An exposed strand offers backbone hydrogen bonds, while nearby helices mix small nonpolar patches with charged side chains. A binder at this site on an OmpA family protein from Helicobacter saguini had to accommodate both kinds of surface.

Target sequence: MQEYIRANADFIKEHNIESVVLQGNTDEVGSDEYNMALGHKRALSVRDALVIYGLPKSMFSTISYGTHNPTCLEHTKECHAKNRRTEIVEKSN

Starting minibinder, 84 residues: GERRLAVVYDPSDPPPPLDSFDFDDPNMILTKRSLKMFIKYFKRQLKELAAMAKTEEEVERIARKHRRFMRRLRRAERRLVAAQ

All structures and outcomes here were computed, and none was tested experimentally. Each step made substitutions in the best binder so far, called the baseline.

## Step 1: R33H/Y41W

In the binder's first helix, Arg33 lay against target Met36 and His68, and Tyr41 against target Glu33, Tyr34 and Ala37. In the R33H/Y41W variant, the predicted interaction was weakened. His33 traded arginine's contacts for a hydrogen bond to target Asp32, while Trp41 kept the same partners. Either lost packing or added bulk could have been responsible, and neither substitution was kept.

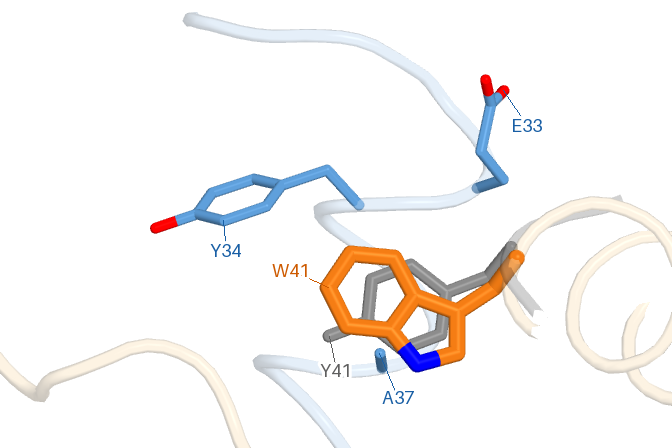
Y41W beside target Glu33, Tyr34 and Ala37, with the old side chain gray, the new one orange and target residues blue. These views use one predicted model apiece and draw its polar contacts as dashes; the text goes by what most predictions agree on, which may be fewer bonds.

## Step 2: Y41F

Y41F removed only the hydroxyl from the ring facing target Glu33, Tyr34 and Ala37. The change seemed to help predicted binding and entered the baseline. Phe41 retained those contacts, while the binder's loop shifted, with Ser20 gaining a hydrogen bond to target Lys41. The patch may suit a compact ring with no polar group to desolvate.

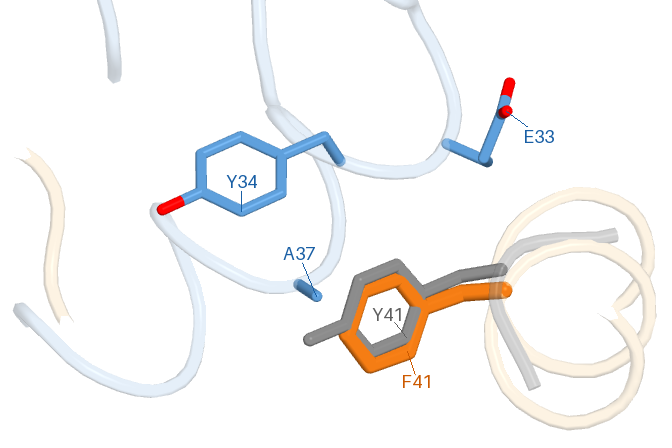
Y41F with target Glu33, Tyr34 and Ala37.

## Step 3: I29F/R33Y

Binder Ile29 paired its backbone with target Thr62 and also touched Val21, Ser61 and Ile63 there; binder Arg33 met target Met36 and His68. Set against the baseline, I29F/R33Y was far inferior in modelled binding and was dropped. It could not be placed reliably on the target. A ring at position 29 may have disturbed backbone pairing, though neither substitution was tested alone.

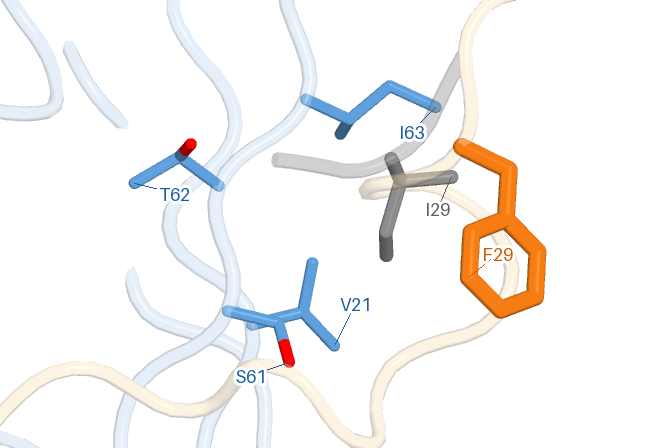
I29F laid onto the earlier pose, with target Val21, Ser61, Thr62 and Ile63.

## Step 4: A6T/F23S

Ala6, in the binder's strand, touched target Ile88 and bonded to its backbone, while binder Phe23 covered target Ala37 and His40. Relative to the baseline, A6T/F23S made a far poorer predicted binder and was discarded. No dependable arrangement emerged. Crowding by the branched threonine and loss of aromatic packing were both plausible causes.

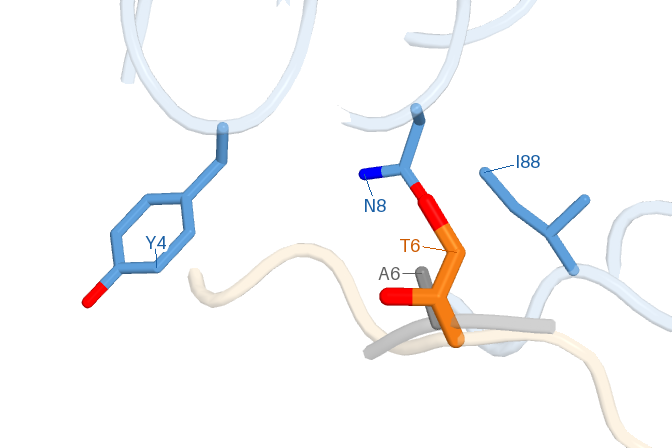
A6T with target Tyr4, Asn8 and Ile88.

## Step 5: E2R/M37L

Binder Glu2 rested on target Val89, and helical Met37 on target Asp32, Glu33 and Met36. E2R/M37L gave a binder predicted to be tighter, which became the baseline. Both new residues kept the old partners, so the contacts did not explain the gain. Leucine's lower flexibility or arginine's charge may have contributed.

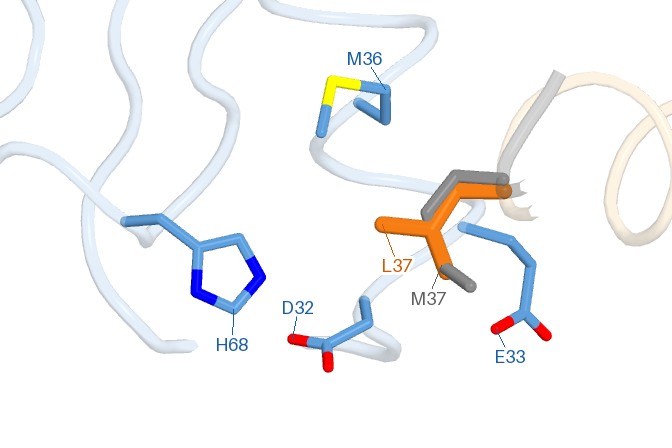
M37L with target Asp32, Glu33, Met36 and His68.

## Step 6: F21Y/N27A

In the binder's long loop, Phe21 grazed target Ala37, and Asn27 paired its backbone with target Thr62. Given F21Y/N27A, the variant was expected to fall short of the baseline and was set aside. Ala27 kept the pairing, while Tyr21 met target His40 and Lys41, hydrogen bonding to the latter's backbone. These contacts left the decline unexplained.

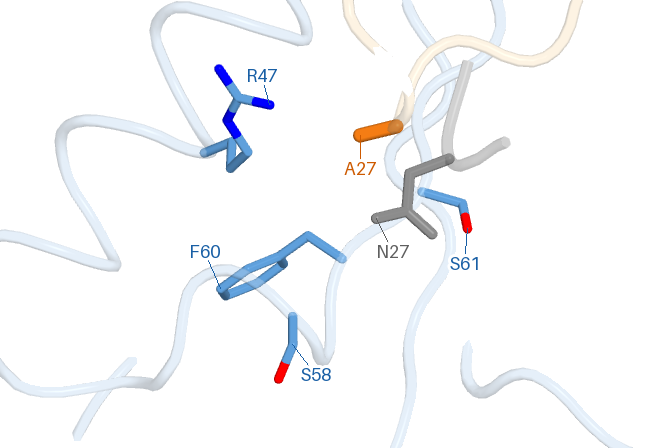
N27A with target Arg47, Ser58, Phe60 and Ser61.

## Step 7: L37R

Binder Leu37 sat against target Asp32, Glu33 and Met36. In the L37R variant, the modelled interaction was greatly weakened, so leucine stayed. The bound arrangement became uncertain. Despite the neighboring acids, this position probably needed nonpolar packing against target Met36, which both methionine and leucine could supply.

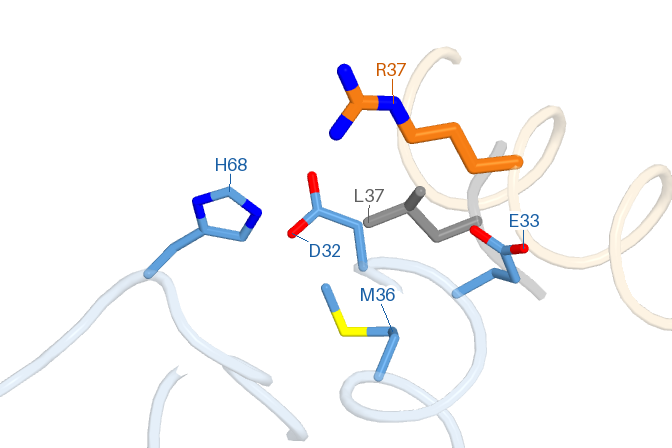
L37R laid onto the earlier pose, with target Asp32, Glu33, Met36 and His68.

## Step 8: S34Y

Ser34, on the binder's first helix, touched target Met36. The S34Y change seemed to hurt predicted binding badly and was rejected. Tyr34 additionally reached target Ser64 and hydrogen bonded to target His40, but binder Phe38 lost its hold on target Met36 and His40. The large ring apparently displaced a more useful neighbor.

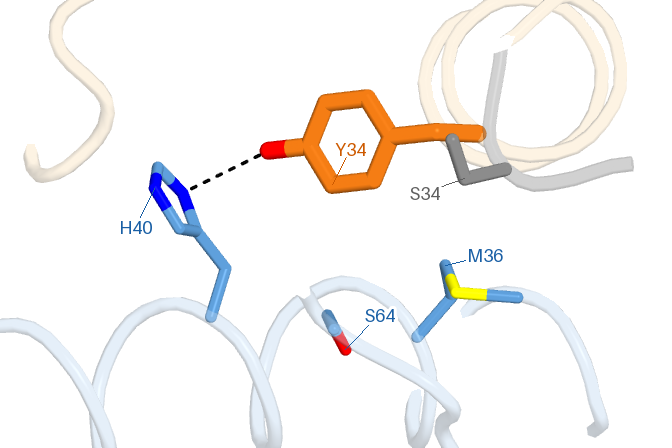
S34Y with target Met36, His40 and Ser64.

## Step 9: D13N/P14K

Binder loop residues Asp13 and Pro14 brushed target Leu38 and Lys41, with Asp13 also skimming target Tyr34 and Arg42. Compared with the baseline, D13N/P14K was superior in computed binding and was carried forward. Hydrogen bonds involving backbone formed from binder Asn13 to target Tyr34 and from binder Ser12 to target Arg42; Lys14 made only light contact. Together, the substitutions may have let the loop settle more favorably.

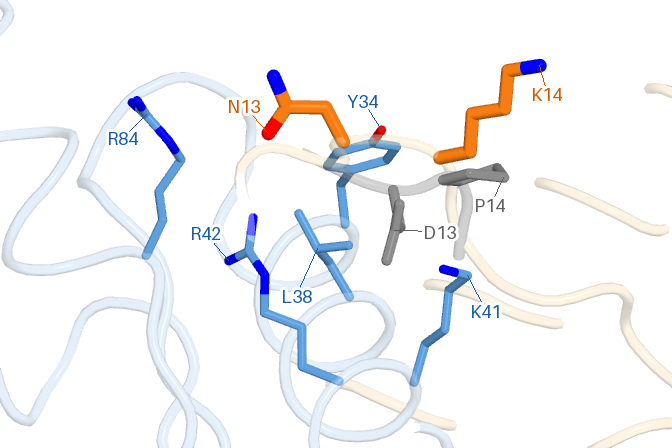
D13N/P14K with target Tyr34, Leu38, Lys41, Arg42 and Arg84.

## Step 10: V8Q/Y9Q

On the binder's strand, Val8 touched target Ile5 and Val46 and paired with target Thr86, while Tyr9 lay along target Lys82 and Arg85. V8Q/Y9Q made a poorer predicted binder than the baseline, which stood. Gln8 kept valine's contacts, but Gln9 hardly reached the target. A polar amide among nonpolar residues, or the missing ring, could explain the cost.

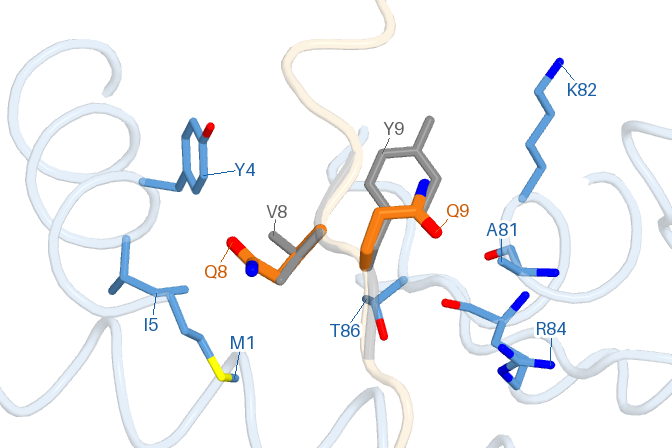
V8Q/Y9Q with target Met1, Tyr4, Ile5, Ala81, Lys82, Arg84 and Thr86.

## Step 11: P16N/N27S

Binder Pro16 leaned on target Ala37 and Lys41, and binder Asn27 bonded to the backbone of target Thr62. P16N/N27S yielded a binder modelled as much looser and was not kept. Ser27 preserved the bond, but Asn16 scarcely met target Lys41, and hydrogen bonds from binder Asp10 and Asn13 to target Arg42 and Tyr34 disappeared. Proline may have braced the loop, although its role was not isolated.

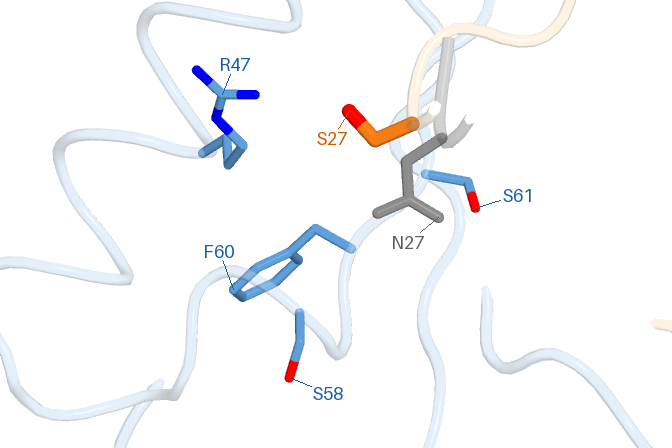
N27S with target Arg47, Ser58, Phe60 and Ser61.

## Step 12: L5F

Leu5, in the binder's strand, contacted target Ile17, Ile88 and Glu90. Given L5F, the variant was expected to roughly equal the baseline, so leucine remained. Phe5 kept the backbone pairing with target Ile88 and also reached target Phe11, Ile12 and Val89, while binder Val8 lost target Ile5. The pocket seemed to accept extra bulk without rewarding it.

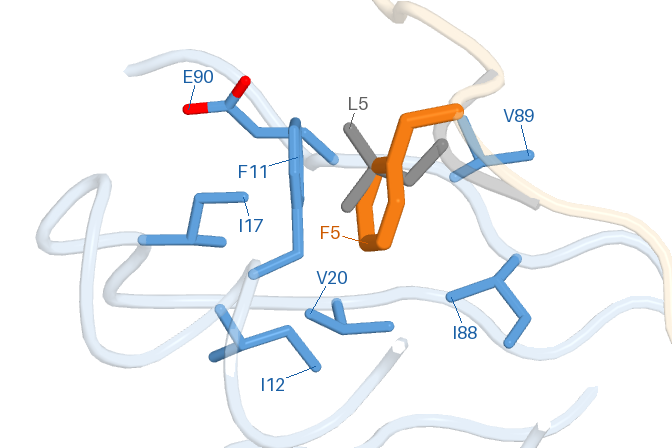
L5F with target Phe11, Ile12, Ile17, Val20, Ile88, Val89 and Glu90.

## Step 13: G1V/T31W

Binder Gly1 made a backbone hydrogen bond to target Ser92, and loop residue Thr31 just reached target Ile63. In the G1V/T31W variant, the predicted interaction was much weakened, and both were dropped. Trp31 settled against target Ile63 and Tyr65, while Val1 held no lasting contact. The lost terminal bond or the bulky indole may have outweighed the new packing.

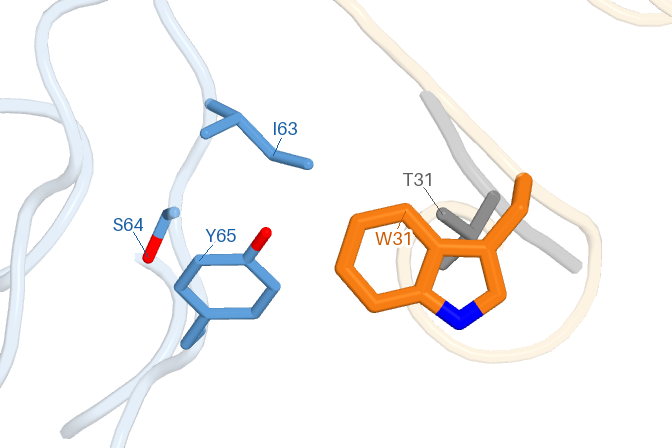
T31W with target Ile63, Ser64 and Tyr65.

## Step 14: Y9Q/K32L

Binder Tyr9 lay along target Lys82 and Arg85, whereas binder Lys32 had no regular target partner. Y9Q/K32L seemed to do little to predicted binding, and the baseline stayed. Gln9 made only glancing contacts, and Leu32 remained unengaged. Unless leucine masked a loss, the ring was dispensable, pointing to V8Q as the liability in step 10.

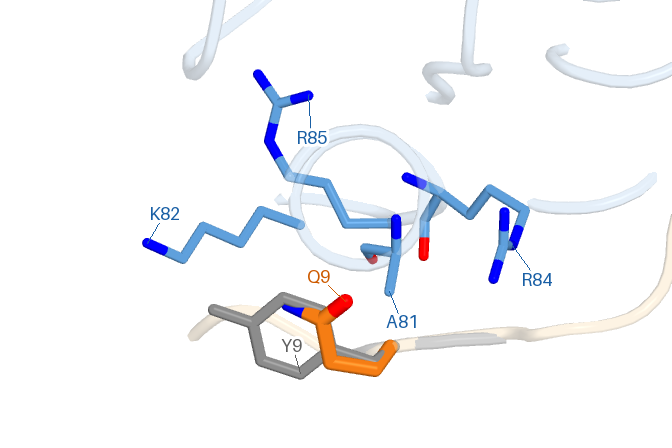
Y9Q with target Ala81, Lys82, Arg84 and Arg85.

## Step 15: R3L/N27I

Binder Arg3 held target Glu90 through packing, a salt bridge and backbone pairing; binder Asn27 paired with target Thr62. Against the baseline, R3L/N27I was far inferior in computed binding and was discarded. Leu3 kept only the backbone bond, and Ile27 exchanged its pairing for contact with target His40. Loop hydrogen bonds to target Tyr34 and Arg42 also vanished. Any of these polar losses could have mattered.

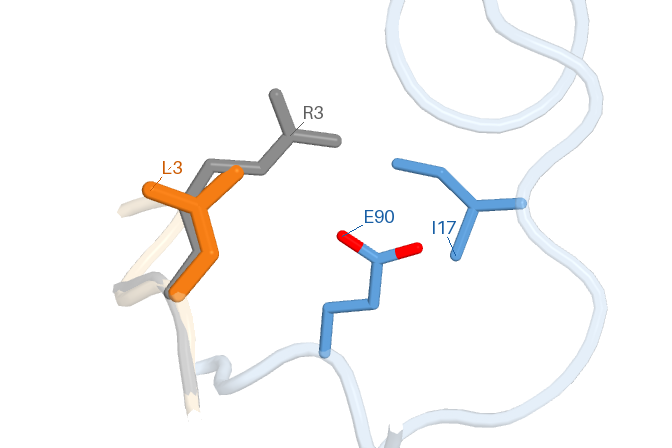
R3L with target Ile17 and Glu90.

## Step 16: L5A/M28K

Binder Leu5 nestled among target Ile17, Ile88 and Glu90, and loop residue Met28 met target His40. Relative to the baseline, L5A/M28K made a far poorer predicted binder and was rejected. No trustworthy placement was found. Emptying the nonpolar pocket or putting a charge beside the histidine may have been responsible.

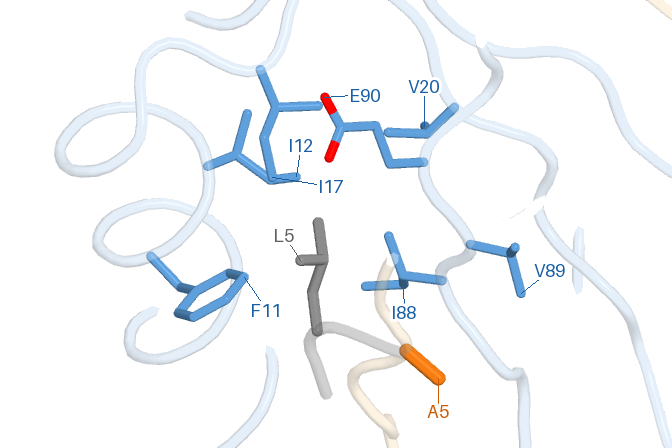
L5A with target Phe11, Ile12, Ile17, Val20, Ile88, Val89 and Glu90.

## Step 17: V8P

Binder Val8 touched target Ile5 and Val46 and bonded to the backbone of target Thr86. V8P produced a binder predicted to be looser, so valine stayed. Pro8 met target Tyr4 instead, binder Val7 took over the nonpolar contacts, and binder Arg3 lost its salt bridge. Proline lacks an amide hydrogen and probably disrupted the strand's alignment.

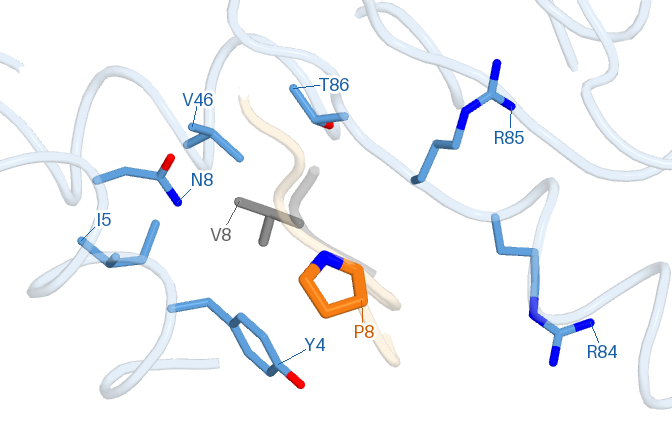
V8P with target Tyr4, Ile5, Asn8, Val46, Arg84, Arg85 and Thr86.

## What the predictions favored

The best design came from step 9 and carried E2R/D13N/P14K/M37L/Y41F. Its predicted binding was far better than the starting design's, with a confidently modelled interface.

Final sequence: GRRRLAVVYDPSNKPPPLDSFDFDDPNMILTKRSLKLFIKFFKRQLKELAAMAKTEEEVERIARKHRRFMRRLRRAERRLVAAQ

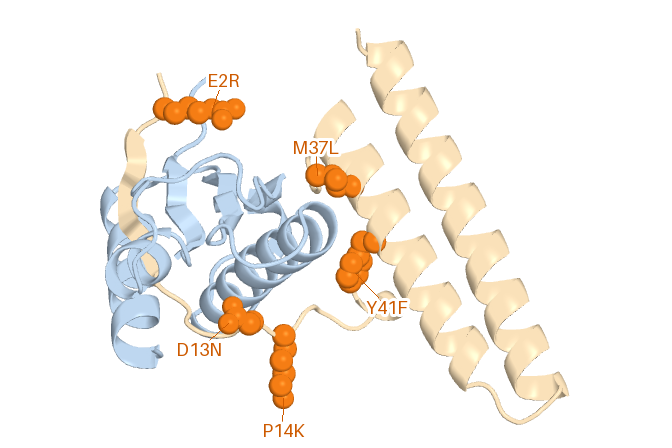
The final complex, with the target pale blue, the binder pale orange and side chains that differ from the start as orange spheres.

The predictions favored a binder strand paired with target Thr86, Ile88 and Glu90, carrying Arg3 and Arg4 opposite target acids, leucine or phenylalanine at position 5, and valine at 8. In the binder's loop, they favored Asn13 with Lys14, and retention of Pro16, Phe23, Asn27, Met28 and Ile29, though all this evidence came from paired substitutions. Against target Met36 and Ala37, the preferred binder helix offered a small residue at 34, leucine at 37 and phenylalanines at 38 and 41, with Lys40 and Arg44 bridging to target Glu33.

The predictions argued against arginine at binder position 37, a large ring at 34, and proline or probably glutamine at 8. Larger side chains often reached more of the target without improving modelled binding, so preserving backbone pairing and neighboring packing appeared to matter more than adding contacts.